Tuning a nanobody against an XdhC family protein

A leucine sits on one strand of this target, an oily side chain at a site crowded with charges. Glutamates and a lysine line the strands, and a neighboring helix adds arginines and a tyrosine. The target is an XdhC family protein, possibly just one domain of it, from an unclassified Acidobacteriota bacterium.

The target sequence: MPDLIDRELERCRRDGEAVALARIREGPRAGARLLVWPGGQALGDLGEPRLNQRVALYAEGLLVRGGTERKLFEVPGGEIAVETAVYRPEDAAGSARRDAPEDAAEAG

The starting nanobody: QVQLVETGGGLVQAGGSLRLSCAASGNIFSILAMGWYRQAPGKQRELVAAIFSSGSTRYADSVQGRFTISRDNAKNAVYLQMNSLTPEDTAVYFCNADVRLSPDDLDIYEYWGQGTQVTVSS

This is the structural model for those sequences.
């Protein structure tokens, strides 16, 4: 079965929900992911609970701005680079009332 | 509450230099990372430079060798010396800090400044 993050990402795509995906590309925690919604709900684990909350707050800002950004977070033992990307699902054909009215583009 | 205030932006000719300053004020126990990001019109905000509590620094490739980040822990301040400026450096520059607010609170909070405009003319 696909893991929970993959299933939720696909559901967000189908339902037209904007979501941010944070991931670690390098180092001991490479492959760790966190999904973040507008309003700050999150799913996943970057390997440190304080990192999850910090990245979620950062990702809420990116959900407004849009795009993909890389931020370095200081943690015990060094720094972790986290790449965060906003996914804006395409409008679903034939589901006009179900399409999100906002693009994933940031307002600020 | 914590505020970050950037100063030092302005208009400068290509090849010139500017020094940006950012001071953090408010109820602060300690600051982990501080950094500078920039956003040009129509572009996404990108990392320029970061400095960590260890003293380690990191730079975007596009500014390596031209920009220098430093911090003054006594003043809760971070600085960006920008040399050999080109029009491609034109952007709003934002200060960012990861802050611990009190010795009794282990959480780390992220703050951004309002930004300071840097304009490099040819």
């Amino acid at each position: 079965m696909p893991d929970l993050i993959d299933r939720e990402l696909e559901r967000c795509r189908r339902d037209g929900e904007a979501v941010a995906l944070a991931r670690i590309r390098e180092g001991p925690r490479a492959g760790a992911r966190l999904l973040v919604w507008p309003g700050g709900q999150a799913l996943g684990d970057l390997g440190e609970p304080r990192l999850n909350q910090r990245v979620a707050l950062y990702a809420e800002g990116l959900l407004v701005r849009g795009g993909t950004e890389r931020k370095l977070f200081e943690v015990p033992g060094g720094e972790i680079a986290v790449e965060t990307a906003v996914y804006r699902p395409e409008d679903a054909a034939g589901s006009a009332r179900r399409d999100a009215p906002e693009d994933a583009a940031e307002a600020g | 509450q914590v505020q970050l205030v950037e100063t030092g932006g302005g208009l400068v000719q290509a090849g010139g230099s500017l020094r940006l300053s950012c001071a953090a004020s408010g109820n602060i126990f300690s600051i982990l990372a501080m950094g500078w990001y920039r956003q040009a019109p129509g572009k996404q905000r990108e990392l320029v430079a970061a400095i960590f509590s260890s003293g380690s620094t990191r730079y975007a490739d596009s500014v390596q060798g031209r920009f220098t980040i430093s911090r003054d822990n006594a003043k809760n301040a971070v600085y960006l010396q920008m040399n050999s400026l080109t029009p491609e450096d034109t952007a709003v520059y934002f200060c960012n800090a990861d802050v611990r607010l009190s010795p009794d609170d282990l959480d780390i909070y992220e703050y951004w400044g309002q930004g300071t405009q840097v304009t490099v003319s040819s």

Residues are numbered straight along each chain, with no antibody numbering scheme. All structures here are computed, and each outcome comes from comparing predicted interfaces, with nothing measured. Every round alters the working design, meaning the best one so far, and every change is to the nanobody.

Does F52R make the nanobody bind better? F52, in CDR2, lies against the target's L72, E74 and E79. No, predicted binding is far worse. Arginine might seem a natural partner for two glutamates, but the variant has no reliable pose, so there are no new contacts to read.

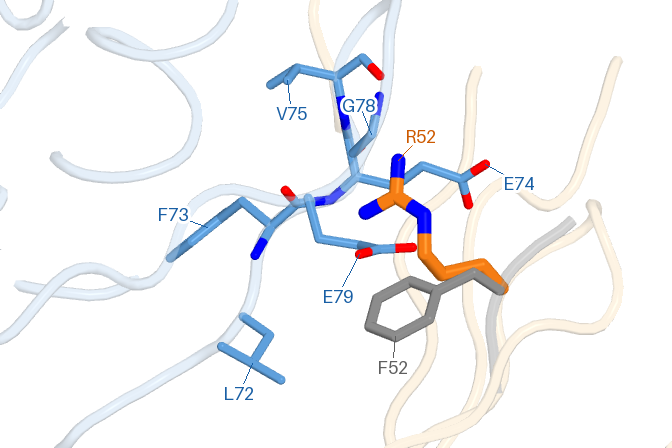
F52R laid onto the earlier pose near target L72, E74 and E79, with the old side chain gray, the new one orange and target residues blue. Dashes in these pictures mark polar contacts in a single prediction; the text counts only contacts that most of the models share.

Does L32G retain, exceed or fall short of the starting design's binding? L32, in CDR1, only grazes the target's E74. The variant is predicted to exceed it and becomes the working design. Glycine also just brushes E74, but the pose shifts. The nanobody gains hydrogen bonds from the A33 backbone to E74 and from Y37 to the L72 backbone, and its R45 forms a salt bridge with E69. Losing the side chain may let it settle closer to the strand.

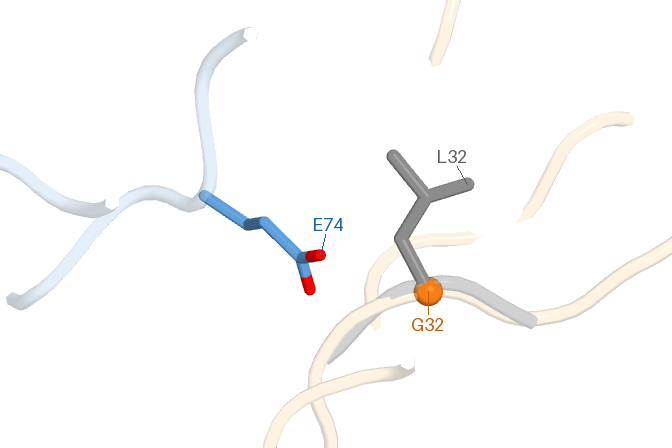
L32G beside target E74, with the old binder laid onto the new pose.

Does I108D+Y109I outperform the working design? In CDR3, I108 rests on the target's R54 and Y109 on its L57. No, it underperforms in the prediction. The aspartate hardly reaches R54, the isoleucine finds no steady partner, and the nanobody's E110 loses its salt bridges to R54 and K71. Poorer packing on the helix is a likely cause, though either change could be responsible.

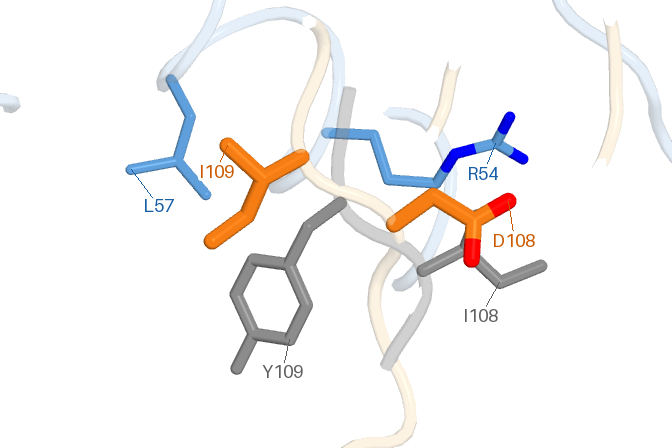
I108D+Y109I with target R54 and L57.

After F52T, how well does the nanobody bind? The phenylalanine still spans the target's L72, E74 and E79. Probably far less well than before, by the prediction. No dependable pose emerges, and threonine may simply be too short to cover that surface.

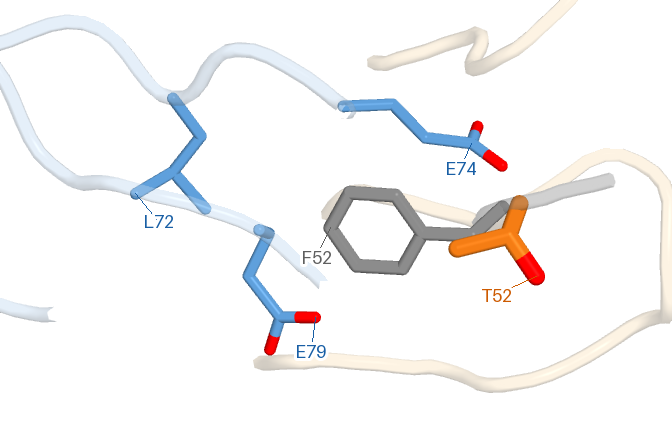
F52T laid onto the earlier pose near target L72, E74 and E79.

Does R58I improve binding? R58, in CDR2, forms a salt bridge with the target's E26 and leans on L72. No, predicted binding drops. The nanobody takes a different pose, with the isoleucine against the target's P49. Removing the charge may release an anchor that holds CDR2 over the strands.

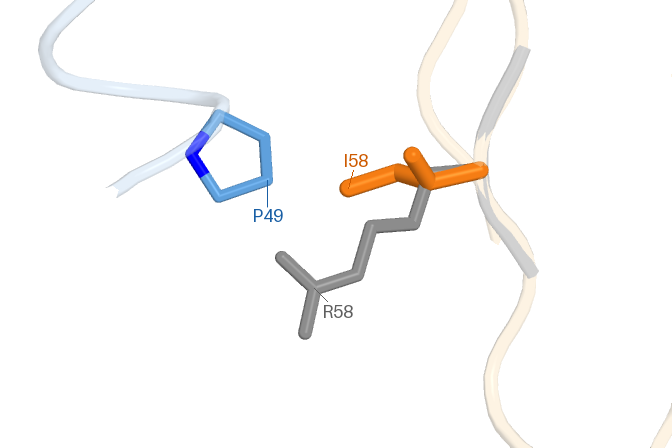
R58I beside target P49, with the old binder laid onto the new pose.

Does A50Y match, beat or trail the working design? A50, in CDR2, makes only glancing contact with the target's L72. It is predicted to trail. The tyrosine ends up on the target's P49 and Q53 in another pose, which suggests that the original arrangement has no room for a ring here.

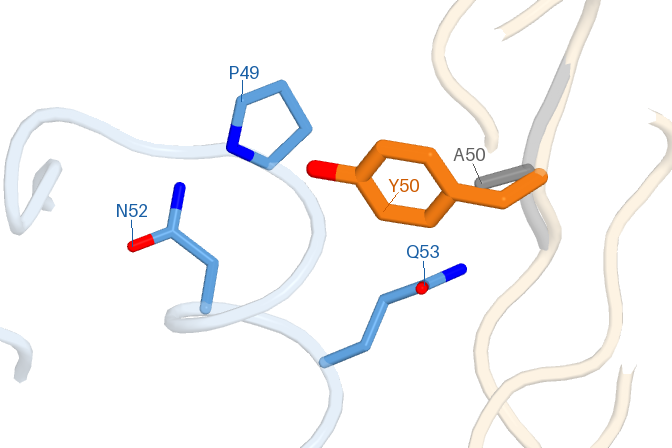
A50Y with target P49, N52 and Q53, the old binder laid onto the new pose.

Can F52G outperform the working design? This strips away the ring that covers the target's L72, E74 and E79. No, it is predicted to underperform by a wide margin. Glycine scarcely touches those residues. The nanobody's A33 now packs against L72 and E74, but its L47 loses L72 and its Q44 loses T68. The ring seems both to supply contact and to steady the framework's fit.

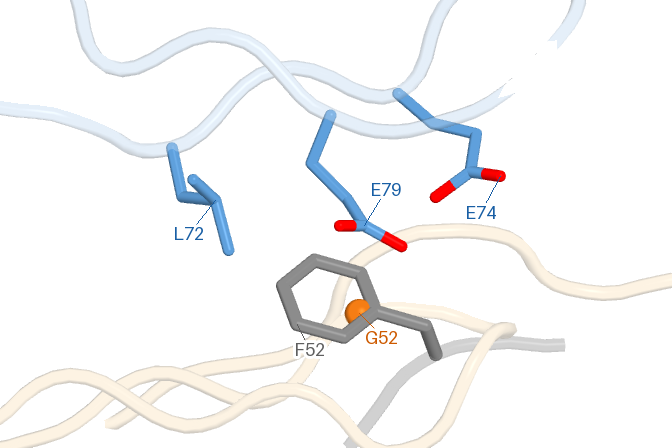
F52G with target L72, E74 and E79.

How well does the nanobody bind with R58K? The arginine pairs with the target's E26 and lies on L72. Probably much less well, according to the model. The pose shifts, the lysine pairs with the target's E60 instead, and the nanobody's D107 loses its salt bridge to R50. Positive charge alone appears insufficient, and arginine's reach and broad, flat tip may be what fits.

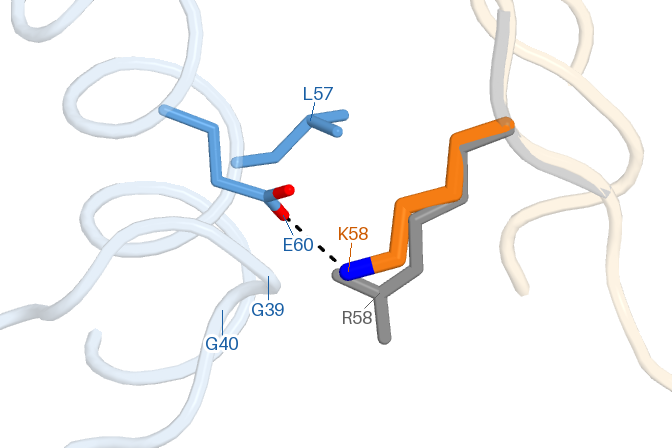
R58K with target L57 and E60, the old binder laid onto the new pose.

Does A33R strengthen binding? A33, in CDR1, hydrogen bonds to the target's E74 through its backbone. No, predicted binding falls sharply. The arginine bonds to the backbone of L72 but sits close to the target's K71, another positive charge. The nanobody's Y37 loses its hold on K71 and L72, and its R58 trades E26 for E79. Repulsion and crowding are plausible causes.

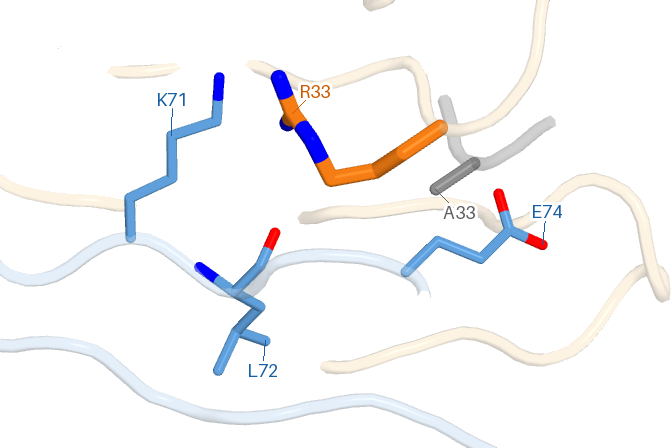
A33R with target K71, L72 and E74.

Does Y109R retain, exceed or fall short of the working design's binding? Y109 packs against L57 on the target's helix. It falls short in the prediction. The arginine barely meets L57, and the pose shifts, breaking the salt bridges from the nanobody's R58 to E26 and from its D107 to R50. A ring probably suits this leucine better than a positive charge does, especially on an arginine-rich helix.

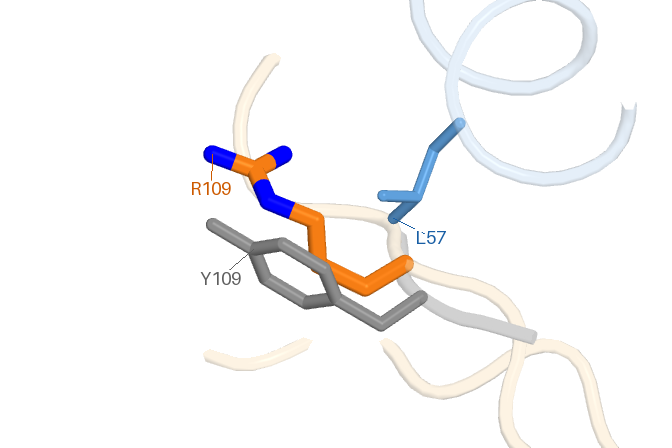
Y109R with target L57.

Does I108L outperform the working design? I108 lies along the target's R54. No, it is predicted to underperform. Leucine still packs there and even adds a backbone hydrogen bond to R54, while the nanobody's E110 gives up its salt bridge to R54 and picks up Y58. These contacts offer no clear explanation for the drop.

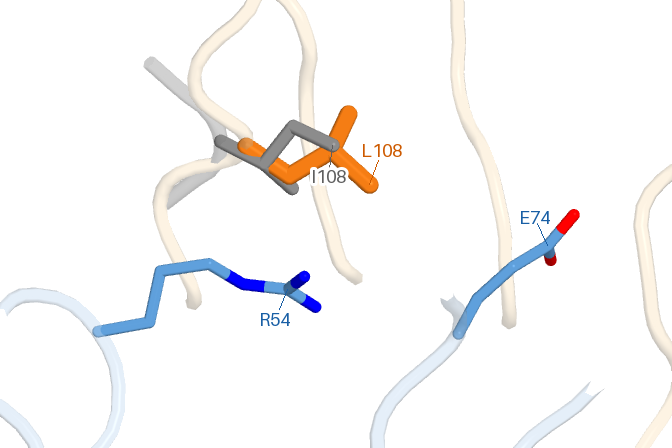
I108L with target R54 and E74.

After E110D, how well does the nanobody bind? E110, in CDR3, forms salt bridges with the target's R54 and K71 and packs on K71 and F73. Probably better than before, the model says, and the change joins L32G in the working design. Aspartate keeps its pairing with K71, lets go of R54 and rests against Y58, while the nanobody's D107 gains a hydrogen bond to Q53. The shorter acid may seat the loop more comfortably against the helix.

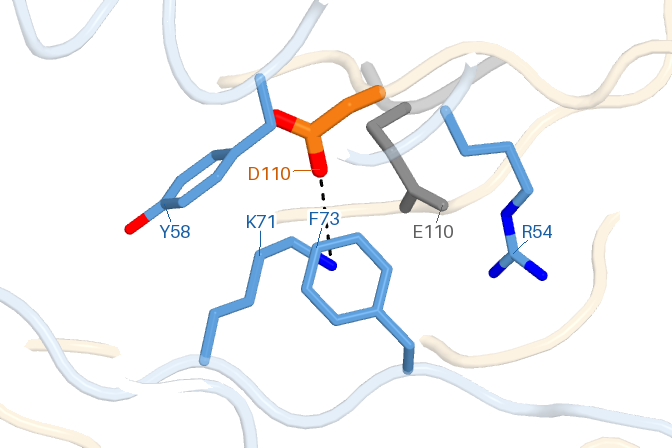
E110D with target R54, Y58, K71 and F73.

Does L106P improve binding? L106, in CDR3, packs against the target's R50. No, predicted binding stays about the same, and the leucine remains. Proline makes the same contact, so a modest nonpolar surface may be all this spot needs.

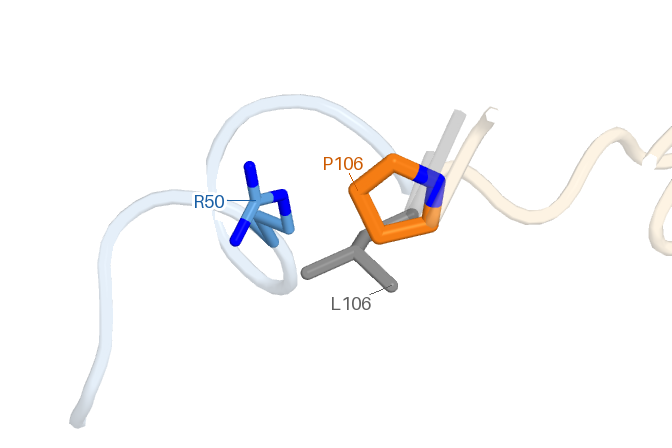
L106P with target R50.

With D110 now in place, does R58I match, beat or trail the working design? R58 still pairs with the target's E26 and lies on L72. The variant is predicted to trail far behind. This time the isoleucine stays on L72, but it cannot form a salt bridge, and CDR3 loses its contacts with the target's Q53 and Y58. Covering the leucine seems to be only part of the arginine's job.

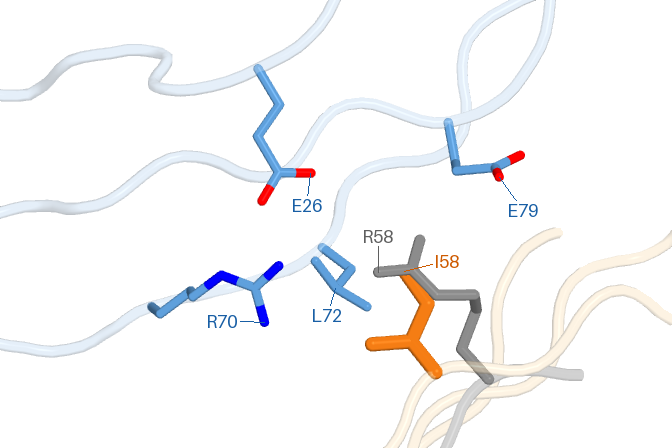
R58I with target E26, R70, L72 and E79.

Does F52N outperform the working design? F52 continues to pack on the target's L72, E74 and E79. No, it underperforms badly in the prediction. The model finds no trustworthy pose, and a small polar amide is probably a poor substitute for a broad ring.

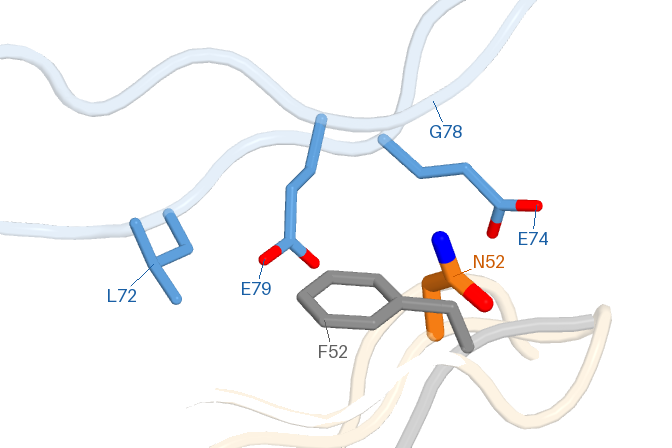
F52N with target L72, E74 and E79.

How does binding fare with A33G+N96R? The A33 backbone bonds to the target's E74, and N96, at the base of CDR3, hydrogen bonds to its K71. It is expected to be far weaker. Glycine keeps the backbone bond, but the arginine presses against the like-charged K71, and the nanobody's Y37 again loses its contacts with K71 and L72. The echo of A33R points toward repulsion, although the glycine may contribute too.

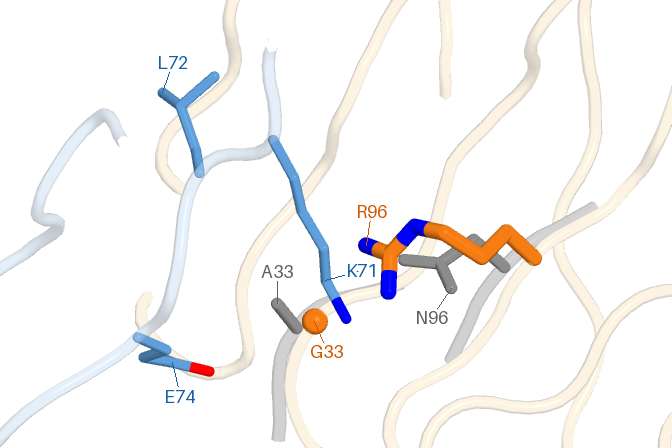
A33G+N96R with target K71, L72 and E74.

Does G32L+A33I make the nanobody bind better? G32 only brushes the target's E74, and A33 holds it through a backbone hydrogen bond. Yes, predicted binding goes up, and this becomes the working design. The restored leucine packs on E74, while the isoleucine covers L72 and E74 and keeps the backbone bond. The nanobody's F52 no longer touches L72, and its D110 loses the salt bridge to K71. Added packing on the strand probably outweighs those losses, though the credit cannot be split between the two changes.

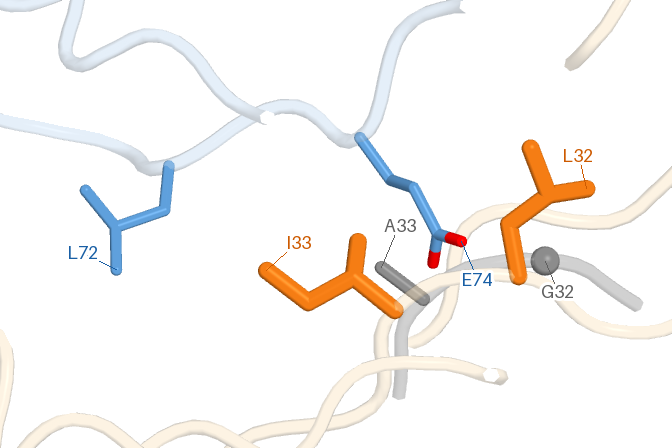
G32L+A33I with target L72 and E74.

Does F52L+D110E retain, exceed or fall short of the working design's binding? F52 now rests on the target's E74 and E79, and D110 on its Y58 and K71. It is predicted to fall far short. In a different pose, the glutamate pairs with R54 and K71, while the leucine lands on the target's E60. Earlier rounds favored both phenylalanine and aspartate, so either replacement could be costly.

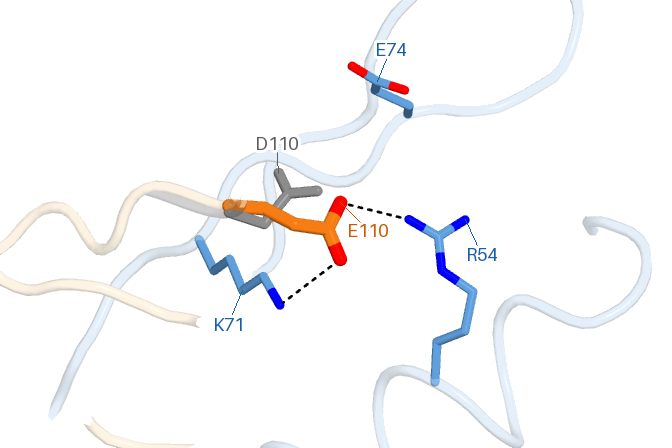
D110E with target R54, K71 and E74, the old binder laid onto the new pose.

The best design overall is the one made by G32L+A33I. With L32 restored, it differs from the start only by A33I+E110D, yet it is predicted to bind far better, with a confidently modelled interface.

The final nanobody: QVQLVETGGGLVQAGGSLRLSCAASGNIFSILIMGWYRQAPGKQRELVAAIFSSGSTRYADSVQGRFTISRDNAKNAVYLQMNSLTPEDTAVYFCNADVRLSPDDLDIYDYWGQGTQVTVSS

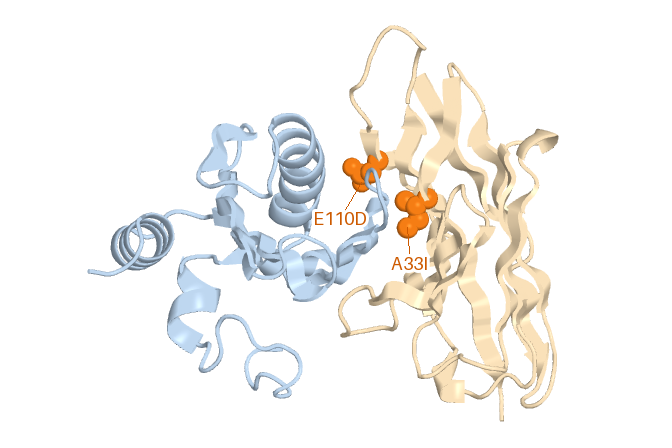
The whole final complex, with the target pale blue, the binder pale orange and the side chains that differ from the start as orange spheres.

The predictions favor a binder that covers the target's L72 and E74 with nonpolar side chains and hydrogen bonds along their strand. In this nanobody, that means leucine at 32 together with isoleucine at 33, phenylalanine at 52 over E74 and E79, and arginine at 58 to lie on L72 and pair with E26 and E79. S53 bonds to E74, and the framework's Y37, R45, L47 and W112 extend the grip along E69, K71 and L72.

Toward the target's helix and K71, they favor acids mixed with nonpolar packing. The nanobody's D98 pairs with R54 and K71, its D107 pairs with R50, and a short acid at 110 rests on Y58 and K71. Isoleucine at 108 suits R54 and tyrosine at 109 suits L57, while 106 accepts leucine or proline.

The modelled results argue against replacing F52 or R58, putting a bulky ring at 50, or bringing positive charge near the target's K71 or its helix. They also caution against chasing salt bridges alone, since two of the favored steps each give one up.